# Editing a minibinder against a DUF4332 domain-containing protein

The target, a DUF4332 domain-containing protein: MASYSIVAIEGIGAVFAEKLKAAGVTTTEKLLERGKDPKGRKELALVSGVDEARILKWTNMADLMRIKGIAEEYSELLEAAGVDTVKELRNRKPANLTKALADVNEKRKLVRALPPESVVTGWIEQAKSLPPMMTY

The starting binder: SNIMSDEELLRFHNGRFQLVKRLLKQAIKDKKLEDLKLYIRALRTLIRIFKNLKKKGTKGAKEILAEMQKVLKESKKEKKKLQIEFGDDDDDQ

This is the structural model for those sequences.
């Protein structure tokens, strides 16, 4: 599983990164391990002092970043189109998702280059091979 | 960079400990067994952090760790009482 520094996640700045580091979370893999279920998110919030809503959002992004090619650039776009977990991604039809991403980006301008359907298909195939990790 | 010194880290997590201690007390009073389990889990994480601070020789870490371990012992006793009252299974320590 790909693992990045937590600062690769959009919205984790220096202050929040230090709080998560103090709690033992420095990578997207560790964030996902700790934040994948509701009790883990509540515990991490208690220990780190970061609110649970931010932890959930960033853990969802860490989950999506397990997919090669999504990284920081497309995770925000996918979230805006209603795809915020690997489980949701694997259940989307490539053509429909590609259209939804285009529609969202027209309004919000989150990326300079839209992913073509072939790239979106590749993401969905990866999502089907990965075990679902998030619970709510 | 925003790297905390060991003394800053101790103060920060002692603050988290004081919050968790208040939450444990409230969960016991309100008989919220699932909350109590959650706060005990958070306290165990704080204990591991303070064991490391003590190992590094951080001033005050030994005394705070001793208090954390006392609170953990008392909280586990109260959890056991609630588990018996509600007919819940024993969990790990």
């Amino acid at each position: 599983m790909a693992s990045y520094s937590i600062v690769a996640i959009e919205g984790i700045g220096a202050v929040f990164a230090e709080k998560l580091k103090a709690a033992g979370v420095t990578t997207t893999e560790k964030l996902l391990e700790r934040g994948k279920d509701p009790k883990g998110r509540k515990e991490l919030a208690l220990v780190s002092g970061v609110d649970e809503a931010r932890i959930l959002k960033w853990t969802n992004m860490a989950d999506l970043m397990r997919i090669k090619g999504i990284a920081e650039e497309y995770s925000e776009l996918l979230e805006a189109a209603g795809v915020d977990t690997v489980k949701e991604l694997r259940n989307r039809k490539p053509a429909n998702l590609t259209k939804a991403l285009a529609d969202v980006n027209e309004k919000r301008k989150l990326v300079r280059a839209l992913p073509p359907e072939s790239v979106v298909t590749g993401w969905i195939e990866q999502a089907k091979s990965l075990p679902p990790m998030m619970t709510y | 960079s925003n790297i905390m010194s060991d003394e800053e880290l101790l103060r920060f997590h002692n603050g988290r400990f004081q919050l968790v201690k208040r939450l444990l007390k409230q969960a016991i009073k309100d008989k919220k067994l699932e909350d109590l389990k959650l706060y005990i889990r958070a306290l165990r994480t704080l204990i591991r952090i303070f064991k490391n601070l003590k190992k590094k020789g951080t001033k005050g870490a030994k005394e705070i760790l001793a208090e954390m371990q006392k609170v953990l012992k008392e909280s586990k006793k109260e959890k056991k009482k609630l588990q018996i009252e509600f007919g819940d299974d024993d969990d790990d320590q």

Every structure and outcome here was predicted by computation, and none has been tested in an experiment.

## Helix flanks and the N-terminal loop

Our first variant, R44K, was a predicted step back from the baseline, the starting design. R44, on binder helix 2, had no steady contact with the target, yet with lysine the binder could not be placed confidently. The contacts did not explain why.

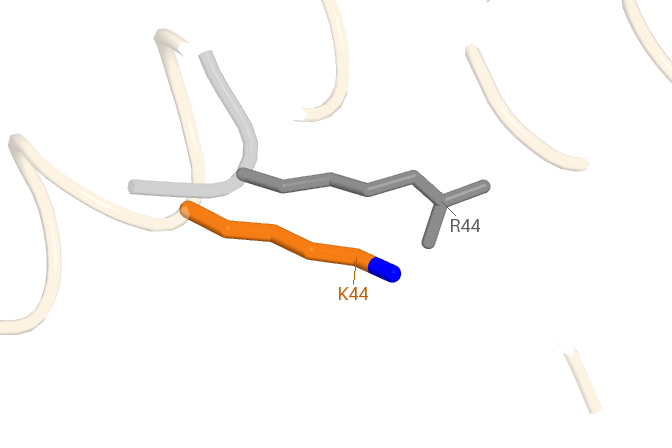
R44K, with no target residue close enough to draw; close-ups show old side chains in gray, new ones in orange and target residues in blue. Here and below, any dashes link polar atoms that lie close in one sampled model; a bond that most other predictions lack is treated as absent in the text.

L9M, on helix 1, destabilized the modelled complex. The leucine had rested on target A22. Methionine is also hydrophobic, though more flexible, but this variant gave no reliable pose in which to examine it.

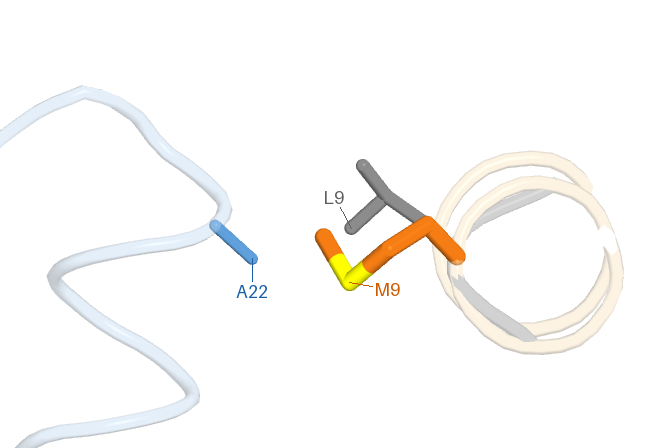
L9M near target A22, with the variant laid onto the earlier pose.

Carrying N2Q/I3N, the binder was expected to attach less firmly. In its N-terminal loop, N2 had lain against target E18, while I3 only grazed that residue. The docking became uncertain, and we could not separate the longer amide from the lost hydrophobic side chain.

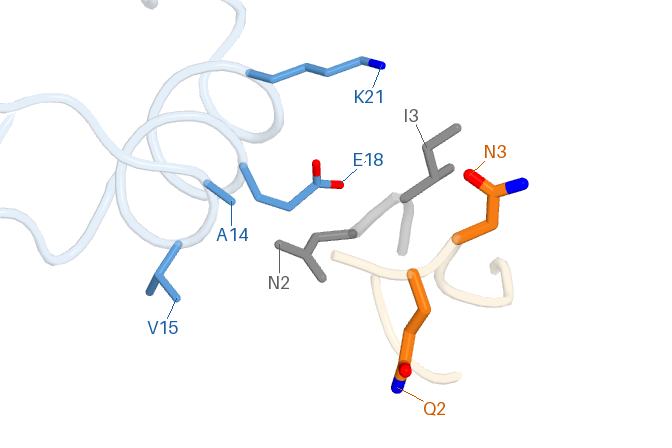
N2Q/I3N laid onto the earlier pose, near target A14, V15, E18 and K21.

With N2S/A42N, predicted binding went down. Besides shortening the residue that met target E18, this put a polar amide where helix 2 had set an alanine against target L46. That may be a poor match for a leucine, but with two edits and no trustworthy pose, the cause stayed open.

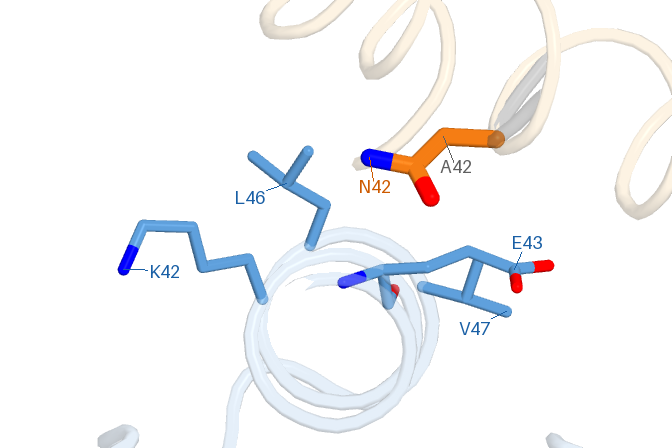
A42N laid onto the earlier pose, near target K42, E43, L46 and V47.

N2R/E34M weakened predicted binding. It replaced the asparagine beside target E18 and removed the helix 2 glutamate that formed a salt bridge with target K39. An arginine might have paired with E18, but no dependable arrangement emerged.

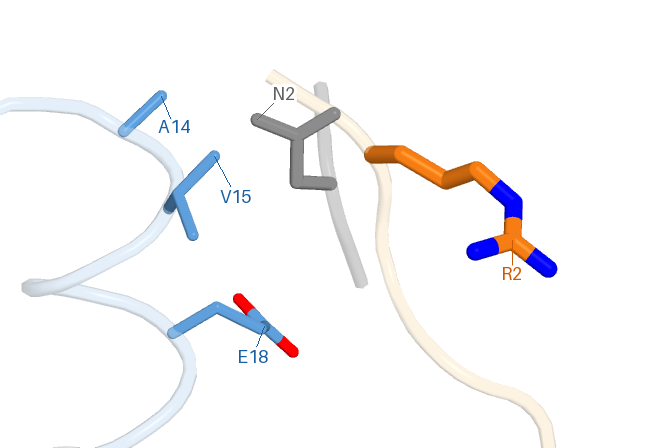
N2R laid onto the earlier pose, near target A14, V15 and E18.

## The helix faces along target K39 to S48

L38I was a large predicted improvement and became the baseline. On helix 2, isoleucine packed against the same target residues as leucine had: K39, K42 and E43. These charged side chains have nonpolar stems, which a residue branched closer to its backbone may fit better. The contacts alone did not account for the gain, and binder R41 even lost its salt bridge to target E43.

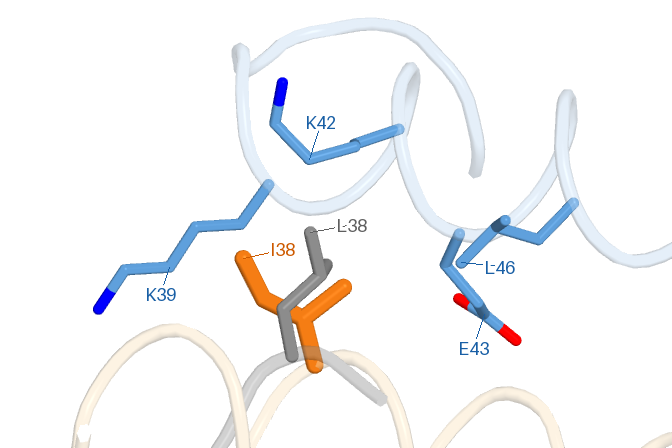
L38I among target K39, K42, E43 and L46.

T45V, further along helix 2, made the computed complex less stable. Threonine had hydrogen-bonded to target E43 and leaned on target V47. Valine, similar in shape, touched both but had no hydroxyl to offer, which may have been the cost in this setting.

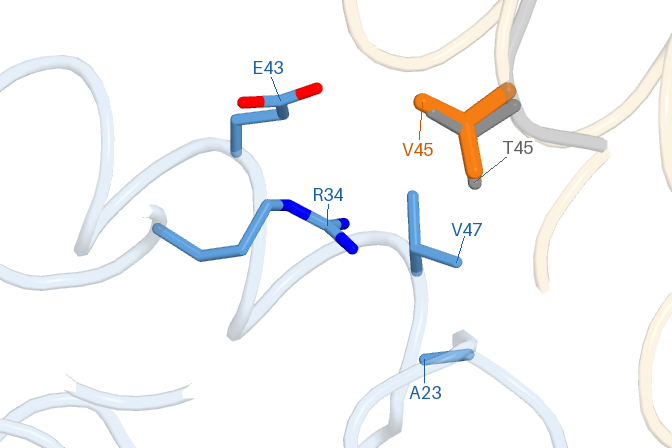
T45V with target A23, R34, E43 and V47.

With F12V/L46F, we got a binder expected to hold far less firmly. On helix 1, F12 had packed against target K19 and S48, and the short valine kept neither contact. At binder position 46, phenylalanine met target V47 just as leucine had. Binder R16 also moved its hydrogen bonding from the backbone of target L46 to that of V47 and S48. Lost reach at position 12 was a plausible cause, though it was not isolated.

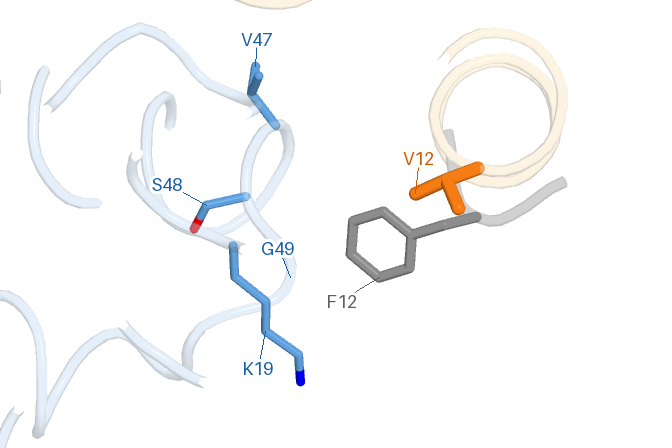
F12V with target K19, V47, S48 and G49.

For E34D, predicted binding barely moved, and we kept E34. Aspartate preserved the negative charge but, one carbon shorter, lost the salt bridge to target K39. Apparently the bridge itself contributed little.

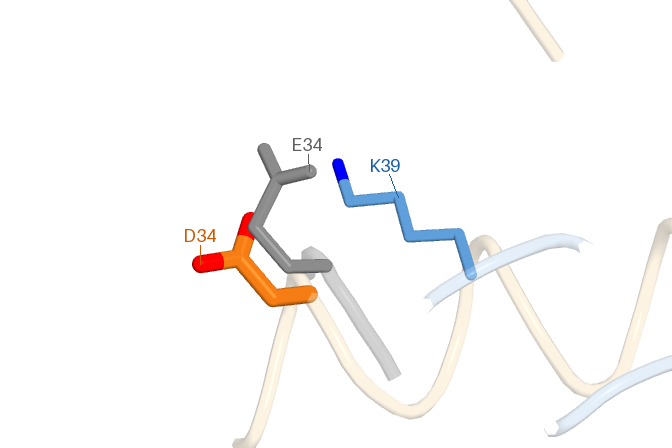
E34D near target K39.

E34R lowered predicted affinity. The bridge was lost again, and this time the pose shifted. Since aspartate had been tolerated, the likelier problem was bringing a positive charge near target K39.

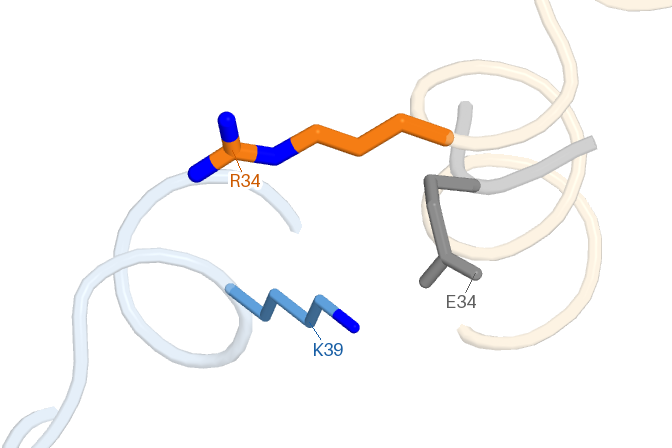
E34R near target K39.

L23E, on helix 1, was a computed regression. Leucine had just brushed target L46, and glutamate made no lasting contact, although binder I3 gained a backbone hydrogen bond to target E18. A charge may have been unwelcome beside the target's leucine or within the binder's own packing.

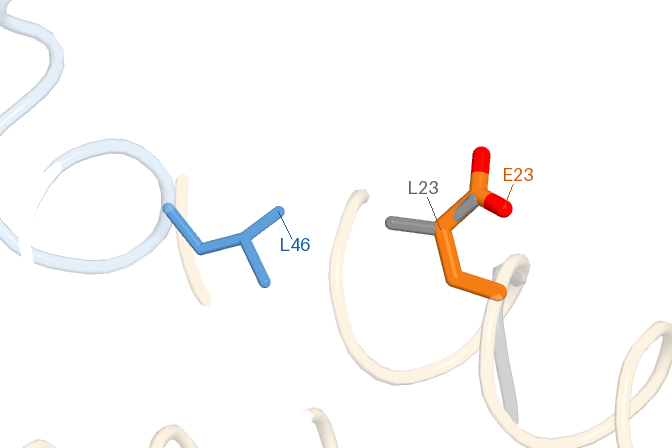
L23E near target L46.

A42V/R48A destabilized the predicted complex. The binder took a different pose, in which V42 lost the alanine's contact with target L46. Position 48, previously without a steady partner, now lightly touched target A80, A81 and G82. Valine may have been too bulky, but either edit could have caused the move.

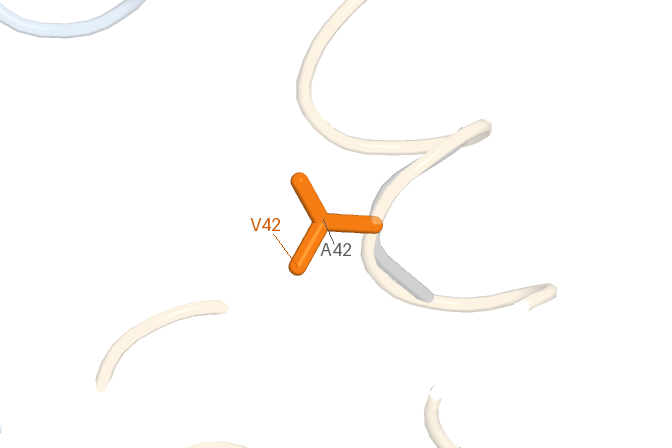
A42V, with the old binder laid onto the new pose and no target residue close enough to draw.

## Helix 1, the loop and the contacts around target V47

Carrying L9M/F12H, the binder was predicted to attach more firmly, and we carried both edits forward. M9 packed on target A22, which L9 had only skimmed in the baseline. H12 kept a ring against target K19 and hydrogen-bonded to the backbone of target S48, something phenylalanine's side chain cannot do. In the loop, N2 gained contact with target E18, and M4 with A22. L9M alone had fared worse, but on the starting design, so that did not establish histidine as the cause.

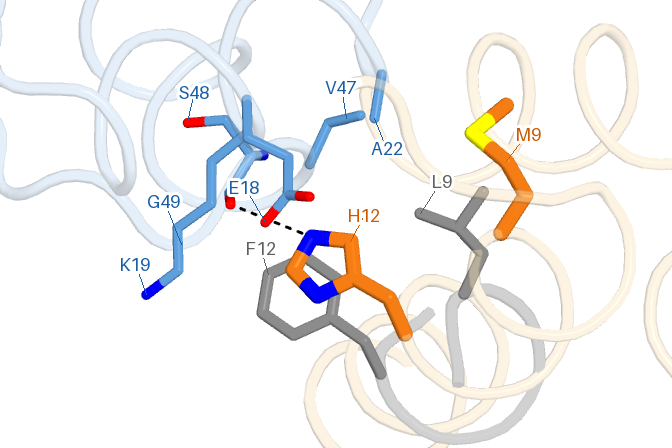
L9M/F12H with target E18, K19, A22, V47, S48 and G49.

With R16H/R41E, predicted binding dropped sharply. R16 had reached from helix 1 to hydrogen-bond with the backbone of target L46 and lie against G49, while R41 had rested on target E43. Histidine probably lacked that reach, and glutamate would face a like charge. The pose became too uncertain to check either idea.

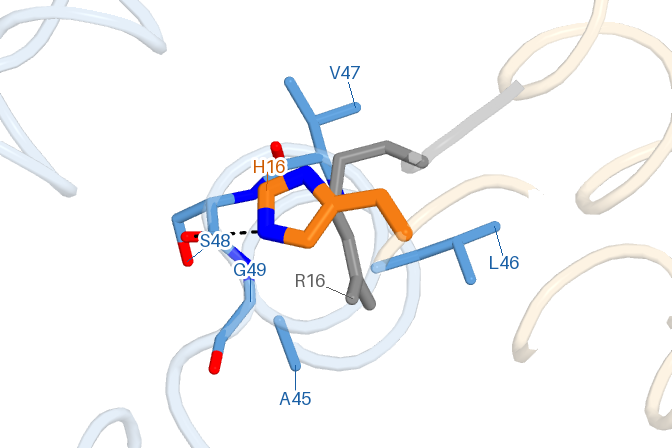
R16H with target A45, L46, V47, S48 and G49.

T45R greatly weakened predicted binding, leaving no credible pose. The small threonine had sat against target V47 while hydrogen-bonding to E43. Arginine could in principle pair with that glutamate, but it was probably too large here, and the positive target R34 lay nearby.

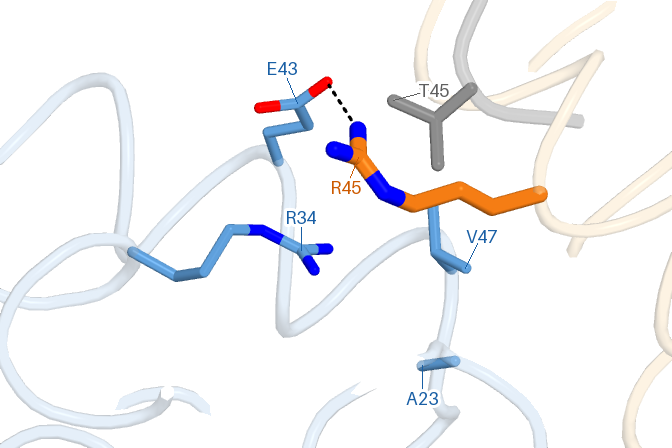
T45R with target A23, R34, E43 and V47.

M4I/H13F was a predicted improvement and became the baseline. In the loop, M4 had touched target E18, K19 and A22, whereas I4 settled on V15 and K19. On helix 1, H13 had packed only on target A22, whereas F13 spanned K19, A22 and V47. Binder I3 picked up target A14 and E18, and R16 picked up V47. Meanwhile, binder N2, M9 and R41 let go of target E18, A22 and E43, respectively. Better coverage of nonpolar surface was a reasonable explanation, with neither edit tested alone.

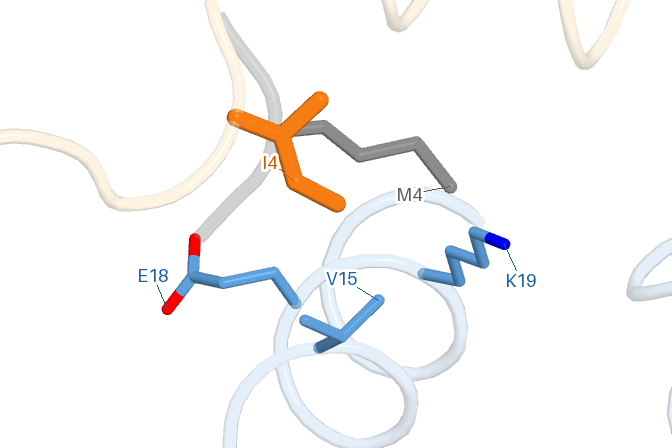
M4I near target V15, E18 and K19, with the old binder laid onto the new pose.

I3L left the computed stability of the complex about the same, so I3 stayed. Both isomers packed against target A14 and E18, suggesting that this loop position was indifferent to where the side chain branched.

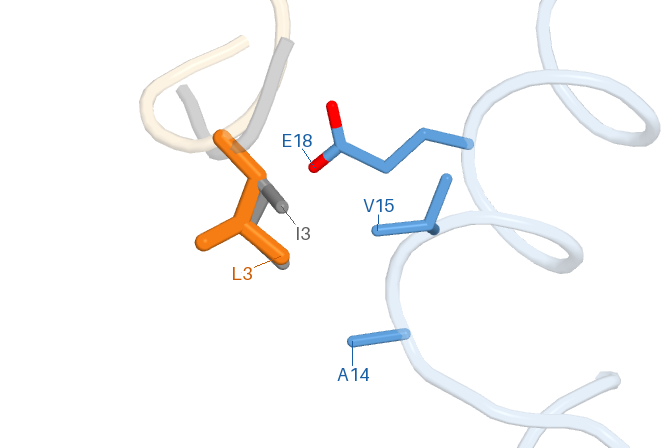
I3L with target A14, V15 and E18.

Carrying T45V on this baseline, the binder was expected to hold about as firmly, and we kept threonine. Valine preserved the packing on target A23 and V47 but lost the hydrogen bond to E43. Binder L46 lost touch with target V47, while binder R41 regained its salt bridge to E43. That bridge may have compensated for the hydroxyl, whose removal had been costly earlier.

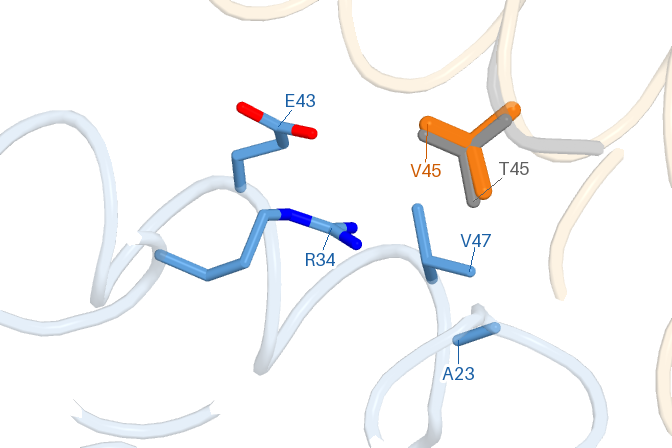
T45V with target A23, R34, E43 and V47.

## The interface as a whole

The best design combined M4I, L9M, F12H, H13F and L38I. It was predicted to bind far better than the start, with a confidently modelled interface.

Its sequence: SNIISDEEMLRHFNGRFQLVKRLLKQAIKDKKLEDLKIYIRALRTLIRIFKNLKKKGTKGAKEILAEMQKVLKESKKEKKKLQIEFGDDDDDQ

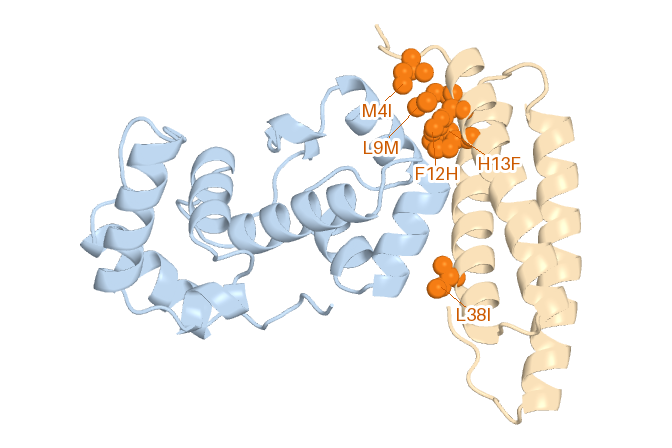
The final complex, with the target in pale blue, the binder in pale orange and side chains changed from the start as orange spheres.

For this target, the predictions favored nonpolar packing across two helical stretches, with a few well-placed hydrogen bonds. Along target A14 to A23, that meant branched hydrophobic residues at binder positions 3 and 4, methionine at 9 against target E18, and phenylalanine at 13 reaching over to target V47. Histidine at binder position 12 and arginine at 16 supplied hydrogen bonds to the backbone of target S48 and L46. Several of these preferences rested on paired edits.

On helix 2, the clearest preference was isoleucine at 38, against target K39, K42 and E43. The predictions also favored a compact threonine at 45, with valine tolerated only on the later baseline, and an acidic residue at 34. Binder Y39 and A42 covered target L46, binder L46 met target V47, and binder I49 lay on target A22 and A23.

The predictions argued against arginine at binder positions 34 and 45, glutamate at 23, and even lysine at 44. Less certainly, because other edits came along, they disfavored replacing N2, enlarging A42, putting a small residue at 12, shortening R16 or reversing the charge at 41.